Substitutions in a minibinder against an Epilithonimonas DUF4269 domain-containing protein

The binder covered a largely helical surface of the DUF4269 domain-containing protein from Epilithonimonas, where hydrophobic side chains lay among charged ones, beside an acidic strand and loop. All structures and binding effects were computational predictions, and none was measured.

Target sequence: MNFLNLEYLKNGSEVQKRIFQVLENHQIFQKLKTYNPILAGTFPIEINIEGSDLDIILETDDFEILKKLLIIEFQDQEQFSINLIEINDVESLVCKFQLEEFLVELFAQDRPTHLQNAYLHMIKEFEILEREGDEFRRKIIELKEQGFKTEPAFAKLLGLSGDPHVELLKY

Starting binder, 76 residues: VDLDDFVEALELLPGSSSAAARIKDQIRIDPDMTEDDFLEQLRAAFAGVDLSDRRREALEQLTRAFYRKMVQARQQ

This is the structural model for those sequences.
């Protein structure tokens, strides 16, 4: 499975096809092409629940240029917000807005997108879902519907102790 | 988004204040101008500024986005 572009959405689930249509209609990946966008999170690996966000990760070495671009392109979208924050001493940009029926979250760091935690977790989670099968997937979705975040849900079903975000990548 | 917002973004780049001031003072926006024509004015102003390839590409993408929004606003 190649998650580095959107082609897999075209032949995916009904919600995945809808996501492809929405992202193409608004040219999201074209507008962000210099920032190496990847769709991450739960929709690519089909463990989304009611209210799941569209998570798009970006790479930049200049947060102010990116911030200005995002304002120019998206400030008129409903619920638009944009913040420069620091996560574990790593400068990050978080931009959120409504795009048709989806809440989009753009997340940027000065790191290649295929090396960011969101991508690495998604790839590991996909590998586990393919190995374990449909009953495991169903149980992950049930835990998430009960309020578990994704990585803690995987850790619980796999019997992992410690920090889920660290231990899952070792699994 | 207006020209002042765009120039402010340019001024934040290291070593770019002279180029940004040139853009603010000299940039032309004609009814017959293409997006590529507008971008060439930016390229000329920034020709001597030392930017990485990635930052230069990001600057050019920002410039195209600004131009497109400006054209949309005028088509009112």
């Amino acid at each position: 499975m190649n998650f580095l572009n959107l082609e897999y959405l075209k032949n995916g689930s009904e919600v995945q096809k809808r996501i492809f249509q929405v992202l193409e209609n608004h040219q999201i990946f074209q507008k962000l092409k210099t920032y190496n966008p990847i769709l991450a999170g739960t929709f690519p690996i089909e463990i989304n629940i009611e209210g799941s966000d569209l998570d798009i990760i970006l790479e930049t070495d200049d947060f102010e240029i990116l911030k200005k671009l995002l304002i120019i392109e998206f400030q008129d979208q409903e619920q638009f917000s944009i913040n420069l924050i620091e996560i574990n001493d790593v400068e990050s940009l978080v931009c959120k807005f409504q795009l048709e029926e989806f809440l989009v979250e753009l997340f940027a760091q000065d790191r290649p997108t295929h090396l960011q935690n969101a991508y690495l977790h998604m790839i590991k989670e996909f590998e586990i879902l393919e190995r374990e099968g449909d009953e495991f997937r169903r149980k992950i979705i049930e835990l998430k519907e009960q309020g578990f975040k994704t990585e803690p849900a995987f850790a619980k079903l796999l019997g992992l102790s410690g920090d889920p975000h660290v231990e899952l990548l070792k699994y | 988004v207006d020209l002042d917002d765009f120039v402010e973004a340019l001024e934040l780049l290291p070593g770019s204040s002279s180029a940004a001031a040139r853009i603010k003072d000299q940039i032309r926006i004609d009814p017959d101008m293409t997006e590529d024509d507008f971008l060439e004015q930016l390229r000329a102003a920034f020709a001597g500024v030392d930017l990485s390839d990635r930052r230069r590409e990001a600057l050019e993408q920002l410039t195209r986005a600004f131009y497109r929004k400006m054209v949309q606003a005028r088509q009112q």

Initially, binder V1, A9, L12, L13, L62 and K69 packed against the target helix bearing E64, I65, K68, L69 and I72. Binder E8 formed a salt bridge with target K68, while binder R54 and R55 paired with target E59, D61 and D62. Each round modified the current lead and was compared with it. All substitutions were in the binder.

Round 1 introduced L to V at position 3 and V to A at position 49, leaving predicted affinity about unchanged. Neither site touched the target steadily, before or after. Elsewhere, binder L59 gained packing on target I65, while binder R54 and R55 lost some polar contacts. The starting design remained the current lead.

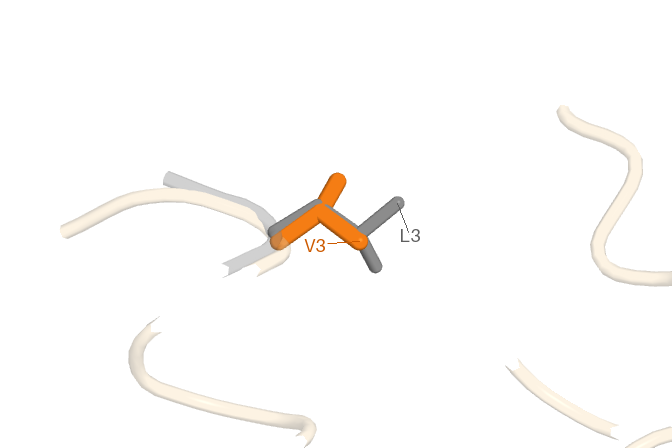
L to V at position 3, with no target residue close enough to draw; close-ups show old side chains gray, new ones orange and target residues blue. In every panel, a dashed line is a polar contact in that particular model; the text counts only contacts that most of the models share.

In round 2, for E to P at position 8 and A to D at position 65, predicted binding was sharply down, and the variant could not be placed reliably. Proline could have disrupted helix 1, and aspartate brought negative charge near target L69, I72 and E73. Their effects were not separated, and neither was kept.

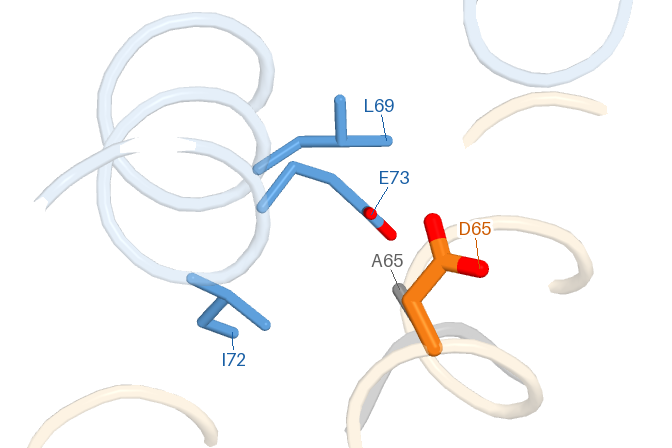
A to D at position 65, with target L69, I72 and E73.

With round 3's R to K at position 54, Q to A at position 61 and R to D at position 64, modelled association seemed to improve. Binder K54 paired with target D61, replacing arginine's contacts with T34 and E59. Binder A61 packed on target L69, whereas glutamine had hydrogen-bonded to Q30, K31 and T34. Position 64 made no steady contact, but binder L12 extended its packing to target I65 and K68. The fit may have shifted favorably, though no single substitution could be credited. All three entered the current lead.

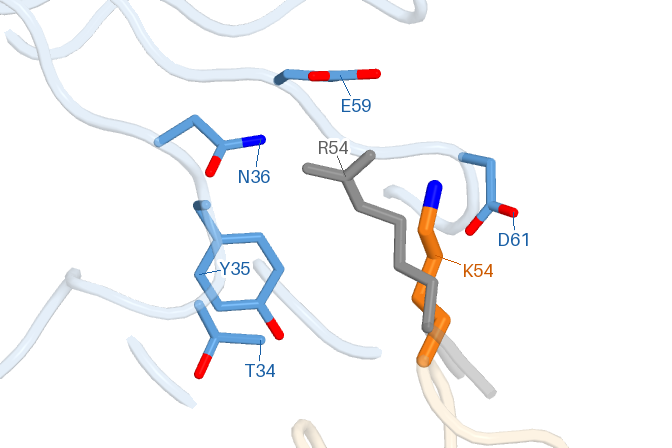
R to K at position 54, with target T34, Y35, N36, E59 and D61.

Round 4 tested L to V at position 3 alone, which lowered predicted affinity and was dropped. Neither side chain engaged the target, so contacts offered no explanation.

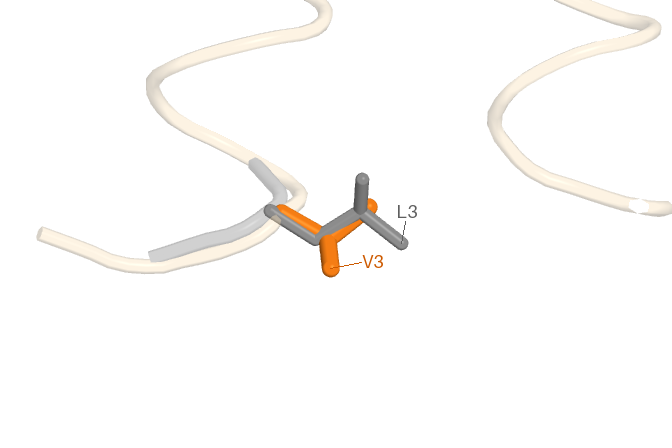
L to V at position 3, with no target residue in range.

For A to M at position 61 and R to L at position 68 in round 5, computed binding fell steeply, with no dependable binding geometry. Methionine may have crowded the spot where alanine met target L69. Leucine could not reproduce binder R68's salt bridge to target E73, although it removed a positive charge near target K31. Both were discarded.

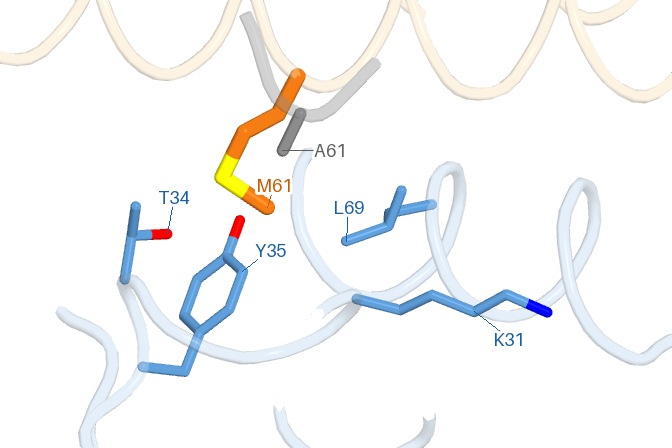
A to M at position 61, with target K31, T34, Y35 and L69.

With E to D at position 8 in round 6, predicted association seemed to hold. The shorter acid only grazed target K68, suggesting that glutamate's salt bridge contributed little. The current lead retained E8.

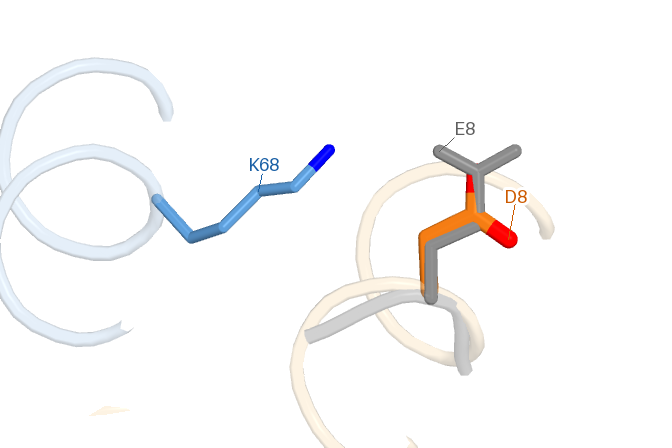
E to D at position 8, with target K68.

In round 7, E to G at position 57 raised predicted affinity and was carried forward. Both residues only brushed target T34, and binder K54 lost its salt bridge to target D61, so contacts did not account for the gain. Removing a negative charge near the target's acidic patch may have helped.

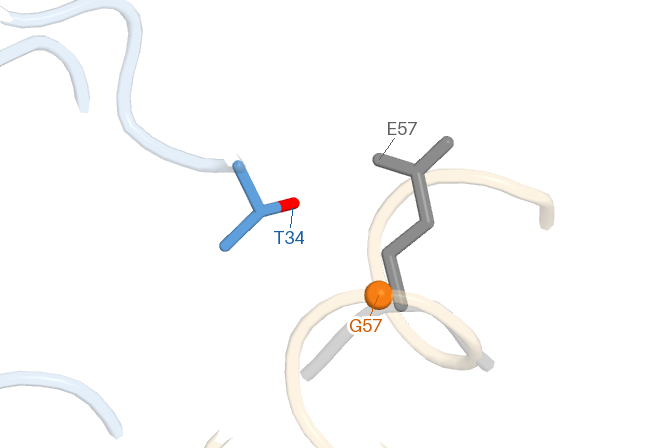
E to G at position 57, with target T34.

Round 8 combined V to S at position 1, G to Q at position 57 and A to R at position 65, and predicted binding was far down. No trustworthy complex emerged, and the set was rejected. Binder V1 had packed on target I72 and binder A65 on target E73, so lost hydrophobic contact or crowding by arginine could have contributed.

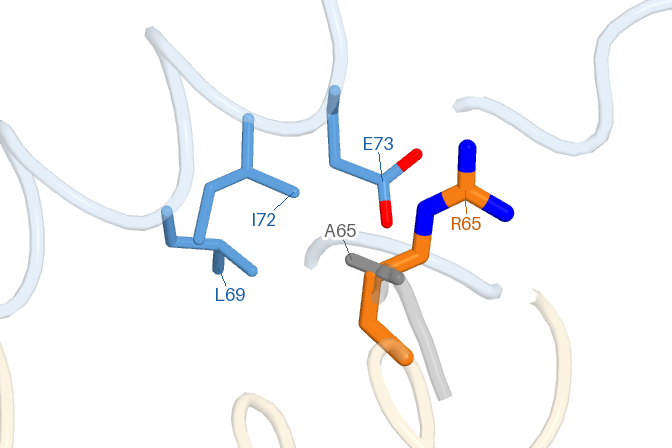
A to R at position 65, with target L69, I72 and E73.

With L to A at position 12 and L to P at position 62 in round 9, modelled association deteriorated severely, leaving the binder's placement uncertain. Binder L12 had covered target E64, I65 and K68, and binder L62 had rested on target L69. Alanine offered less packing surface, and proline probably distorted helix 4. Neither was retained.

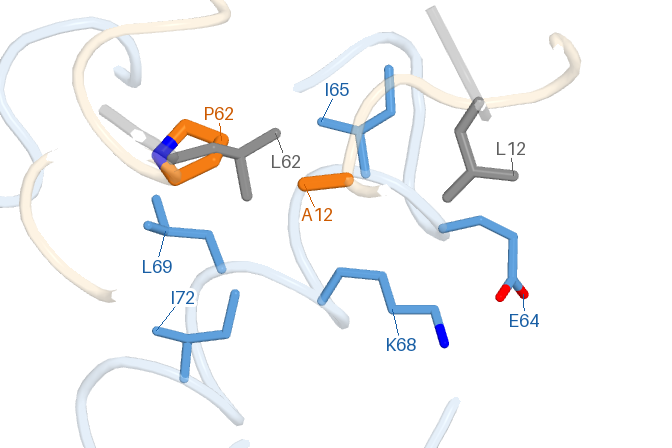
L to A at position 12 and L to P at position 62, laid onto the earlier design's pose, with target E64, I65, K68, L69 and I72.

In round 10, L to Q at position 12, L to F at position 62 and R to A at position 68 greatly lowered predicted affinity, again without a reliable complex. Polar glutamine and bulky phenylalanine may have fitted the leucine sites poorly, and alanine could not form a salt bridge with target E73. The current lead stood.

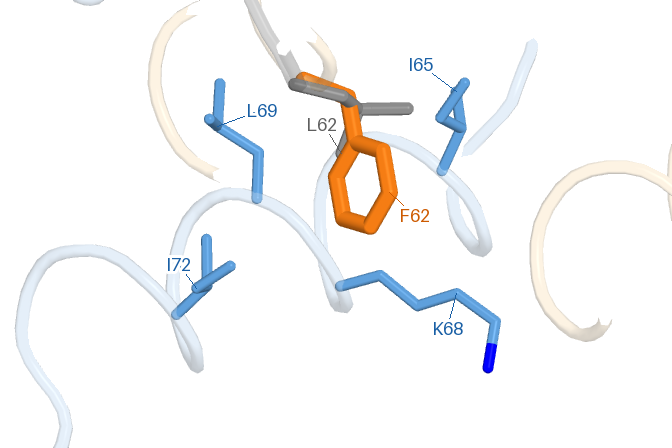
L to F at position 62, with target I65, K68, L69 and I72.

For round 11's E to D at position 8, A to G at position 65 and R to K at position 68, computed binding dropped sharply, and no bound arrangement was well supported. Because D8 alone had been tolerated, the other two were likelier causes. Glycine may have loosened helix 4, and lysine may have engaged target E73 less well than arginine. None was adopted.

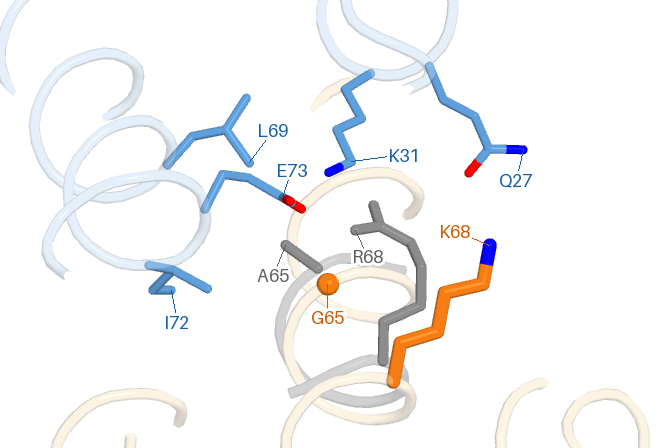
A to G at position 65 and R to K at position 68, with target Q27, K31, L69, I72 and E73.

With V to S at position 1 and K to M at position 54 in round 12, predicted association seemed to weaken. Serine lost valine's packing on target I72, and binder K69 lost its contacts with target I72 and E73. Methionine packed on target E59, T60 and D61 and made a backbone hydrogen bond to T34, where lysine had made only glancing contact. These gains apparently did not offset the lost packing or charge, and the pair was dropped.

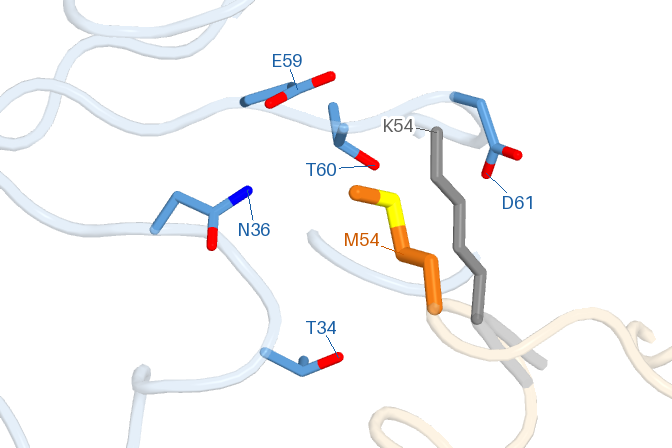
K to M at position 54, with target T34, N36, E59, T60 and D61.

Round 13 made L to T at position 42 and R to A at position 43, which raised predicted affinity. Both sites lay in helix 3 without steady target contact, so any effect was presumably indirect. Both joined the current lead.

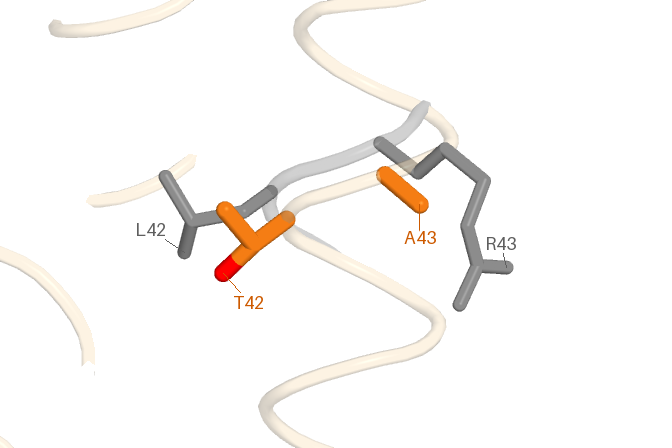
L to T at position 42 and R to A at position 43, with no target residue in range.

For D to N at position 2 and D to R at position 50 in round 14, predicted binding was down. These loop sites made no lasting target contact in either form, leaving the decline unexplained. Neither substitution was kept.

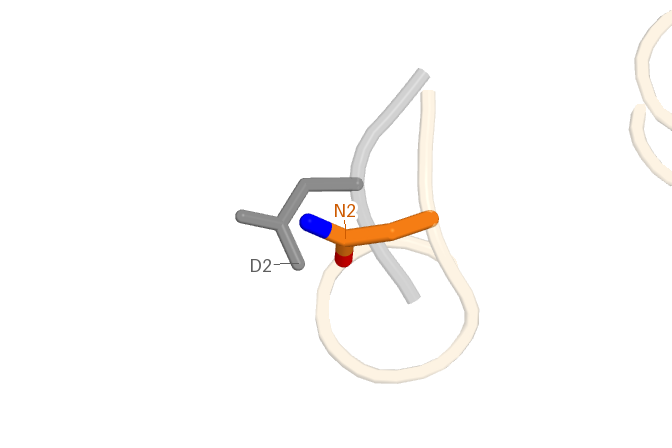
D to N at position 2, with no target residue in range.

With round 15's R to G at position 22, M to Q at position 33 and E to P at position 35, modelled association seemed to deteriorate. None of these sites contacted the target steadily, but glycine and proline could have unsettled helices 2 and 3. The set was discarded.

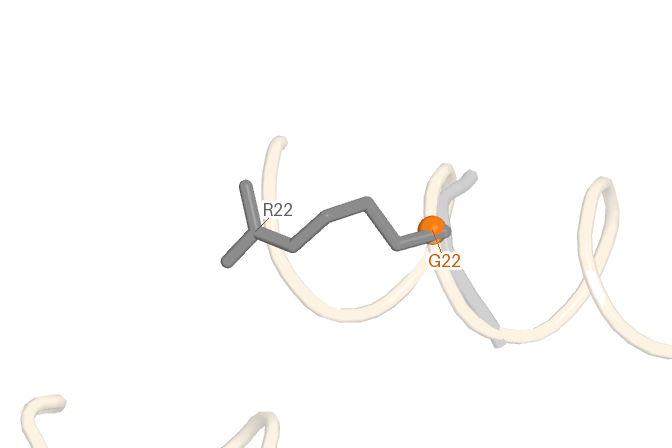
R to G at position 22, with no target residue in range.

In round 16, K to P at position 54 lowered predicted affinity and was rejected. In the current lead, lysine paired with target E59, whereas proline only skimmed target T34 and D61. Together with round 12, this suggested that a positive charge suited the site.

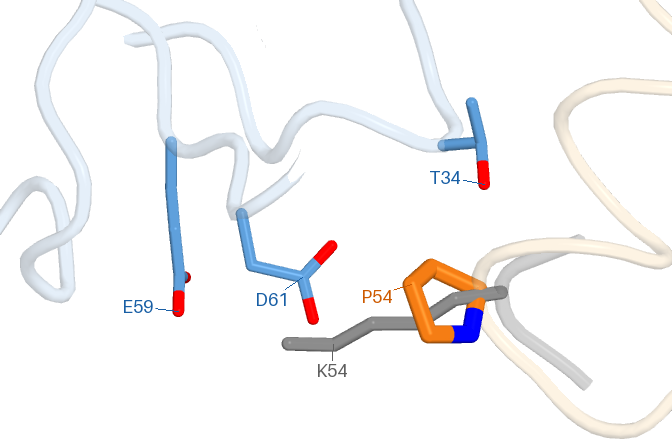
K to P at position 54, with target T34, E59 and D61.

For A to G at position 9 in round 17, computed binding was down. Glycine scarcely reached target K68, on which alanine had packed. Binder L12 also lost contact with that lysine, although binder L62 gained it. Alanine probably aided both packing and helix stability, and it was retained.

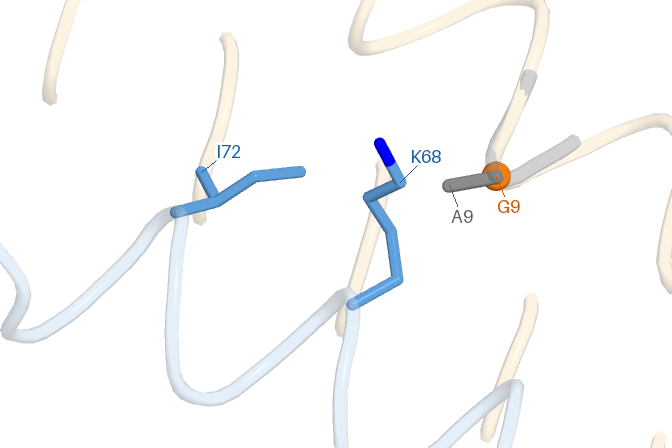
A to G at position 9, with target K68 and I72.

With D to V at position 5 and D to R at position 50 in round 18, predicted association seemed to hold. Binder V5 and F6 newly packed on target I72, while position 50 still made no steady contact. The added packing brought no net benefit, and the current lead stood.

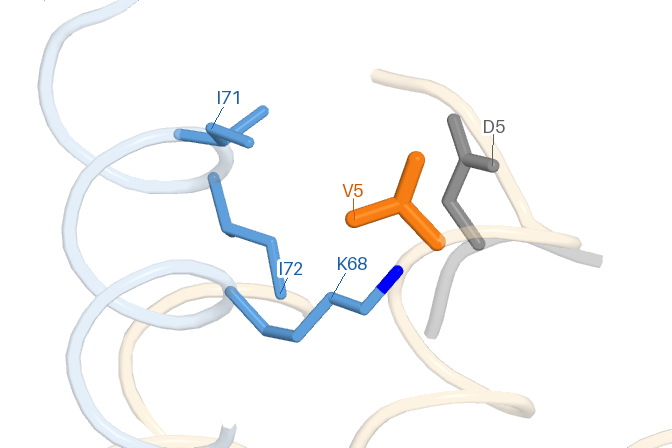
D to V at position 5, with target K68, I71 and I72.

The best design came from round 13 and carried T42, A43, K54, G57, A61 and D64. Its interface was modelled with confidence, and its predicted binding was far better than the starting binder's.

Final sequence: VDLDDFVEALELLPGSSSAAARIKDQIRIDPDMTEDDFLEQTAAAFAGVDLSDKRRGALEALTDAFYRKMVQARQQ

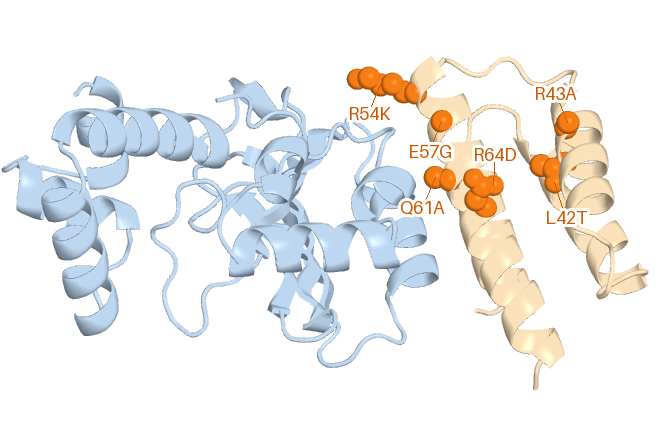
The final complex, with the target pale blue, the binder pale orange and side chains differing from the start as orange spheres.

Overall, the predictions favored aliphatic packing along the target helix: binder V1 on target I72, A9 on K68, L12 on E64, I65 and K68, and L62 on L69. They favored small alanines at binder positions 61 and 65, and glycine over glutamate at 57. Around this core, binder K54 and R55 supplied positive charge to target E59, D61 and D62, and binder R68 paired with target E73, while position 8 accepted either acid. The predictions disfavored glycine at position 9 and proline at 54. They also argued against bulk at 61 and replacement of V1, L12, L62, A65 or R68, although those substitutions were tested only in combination.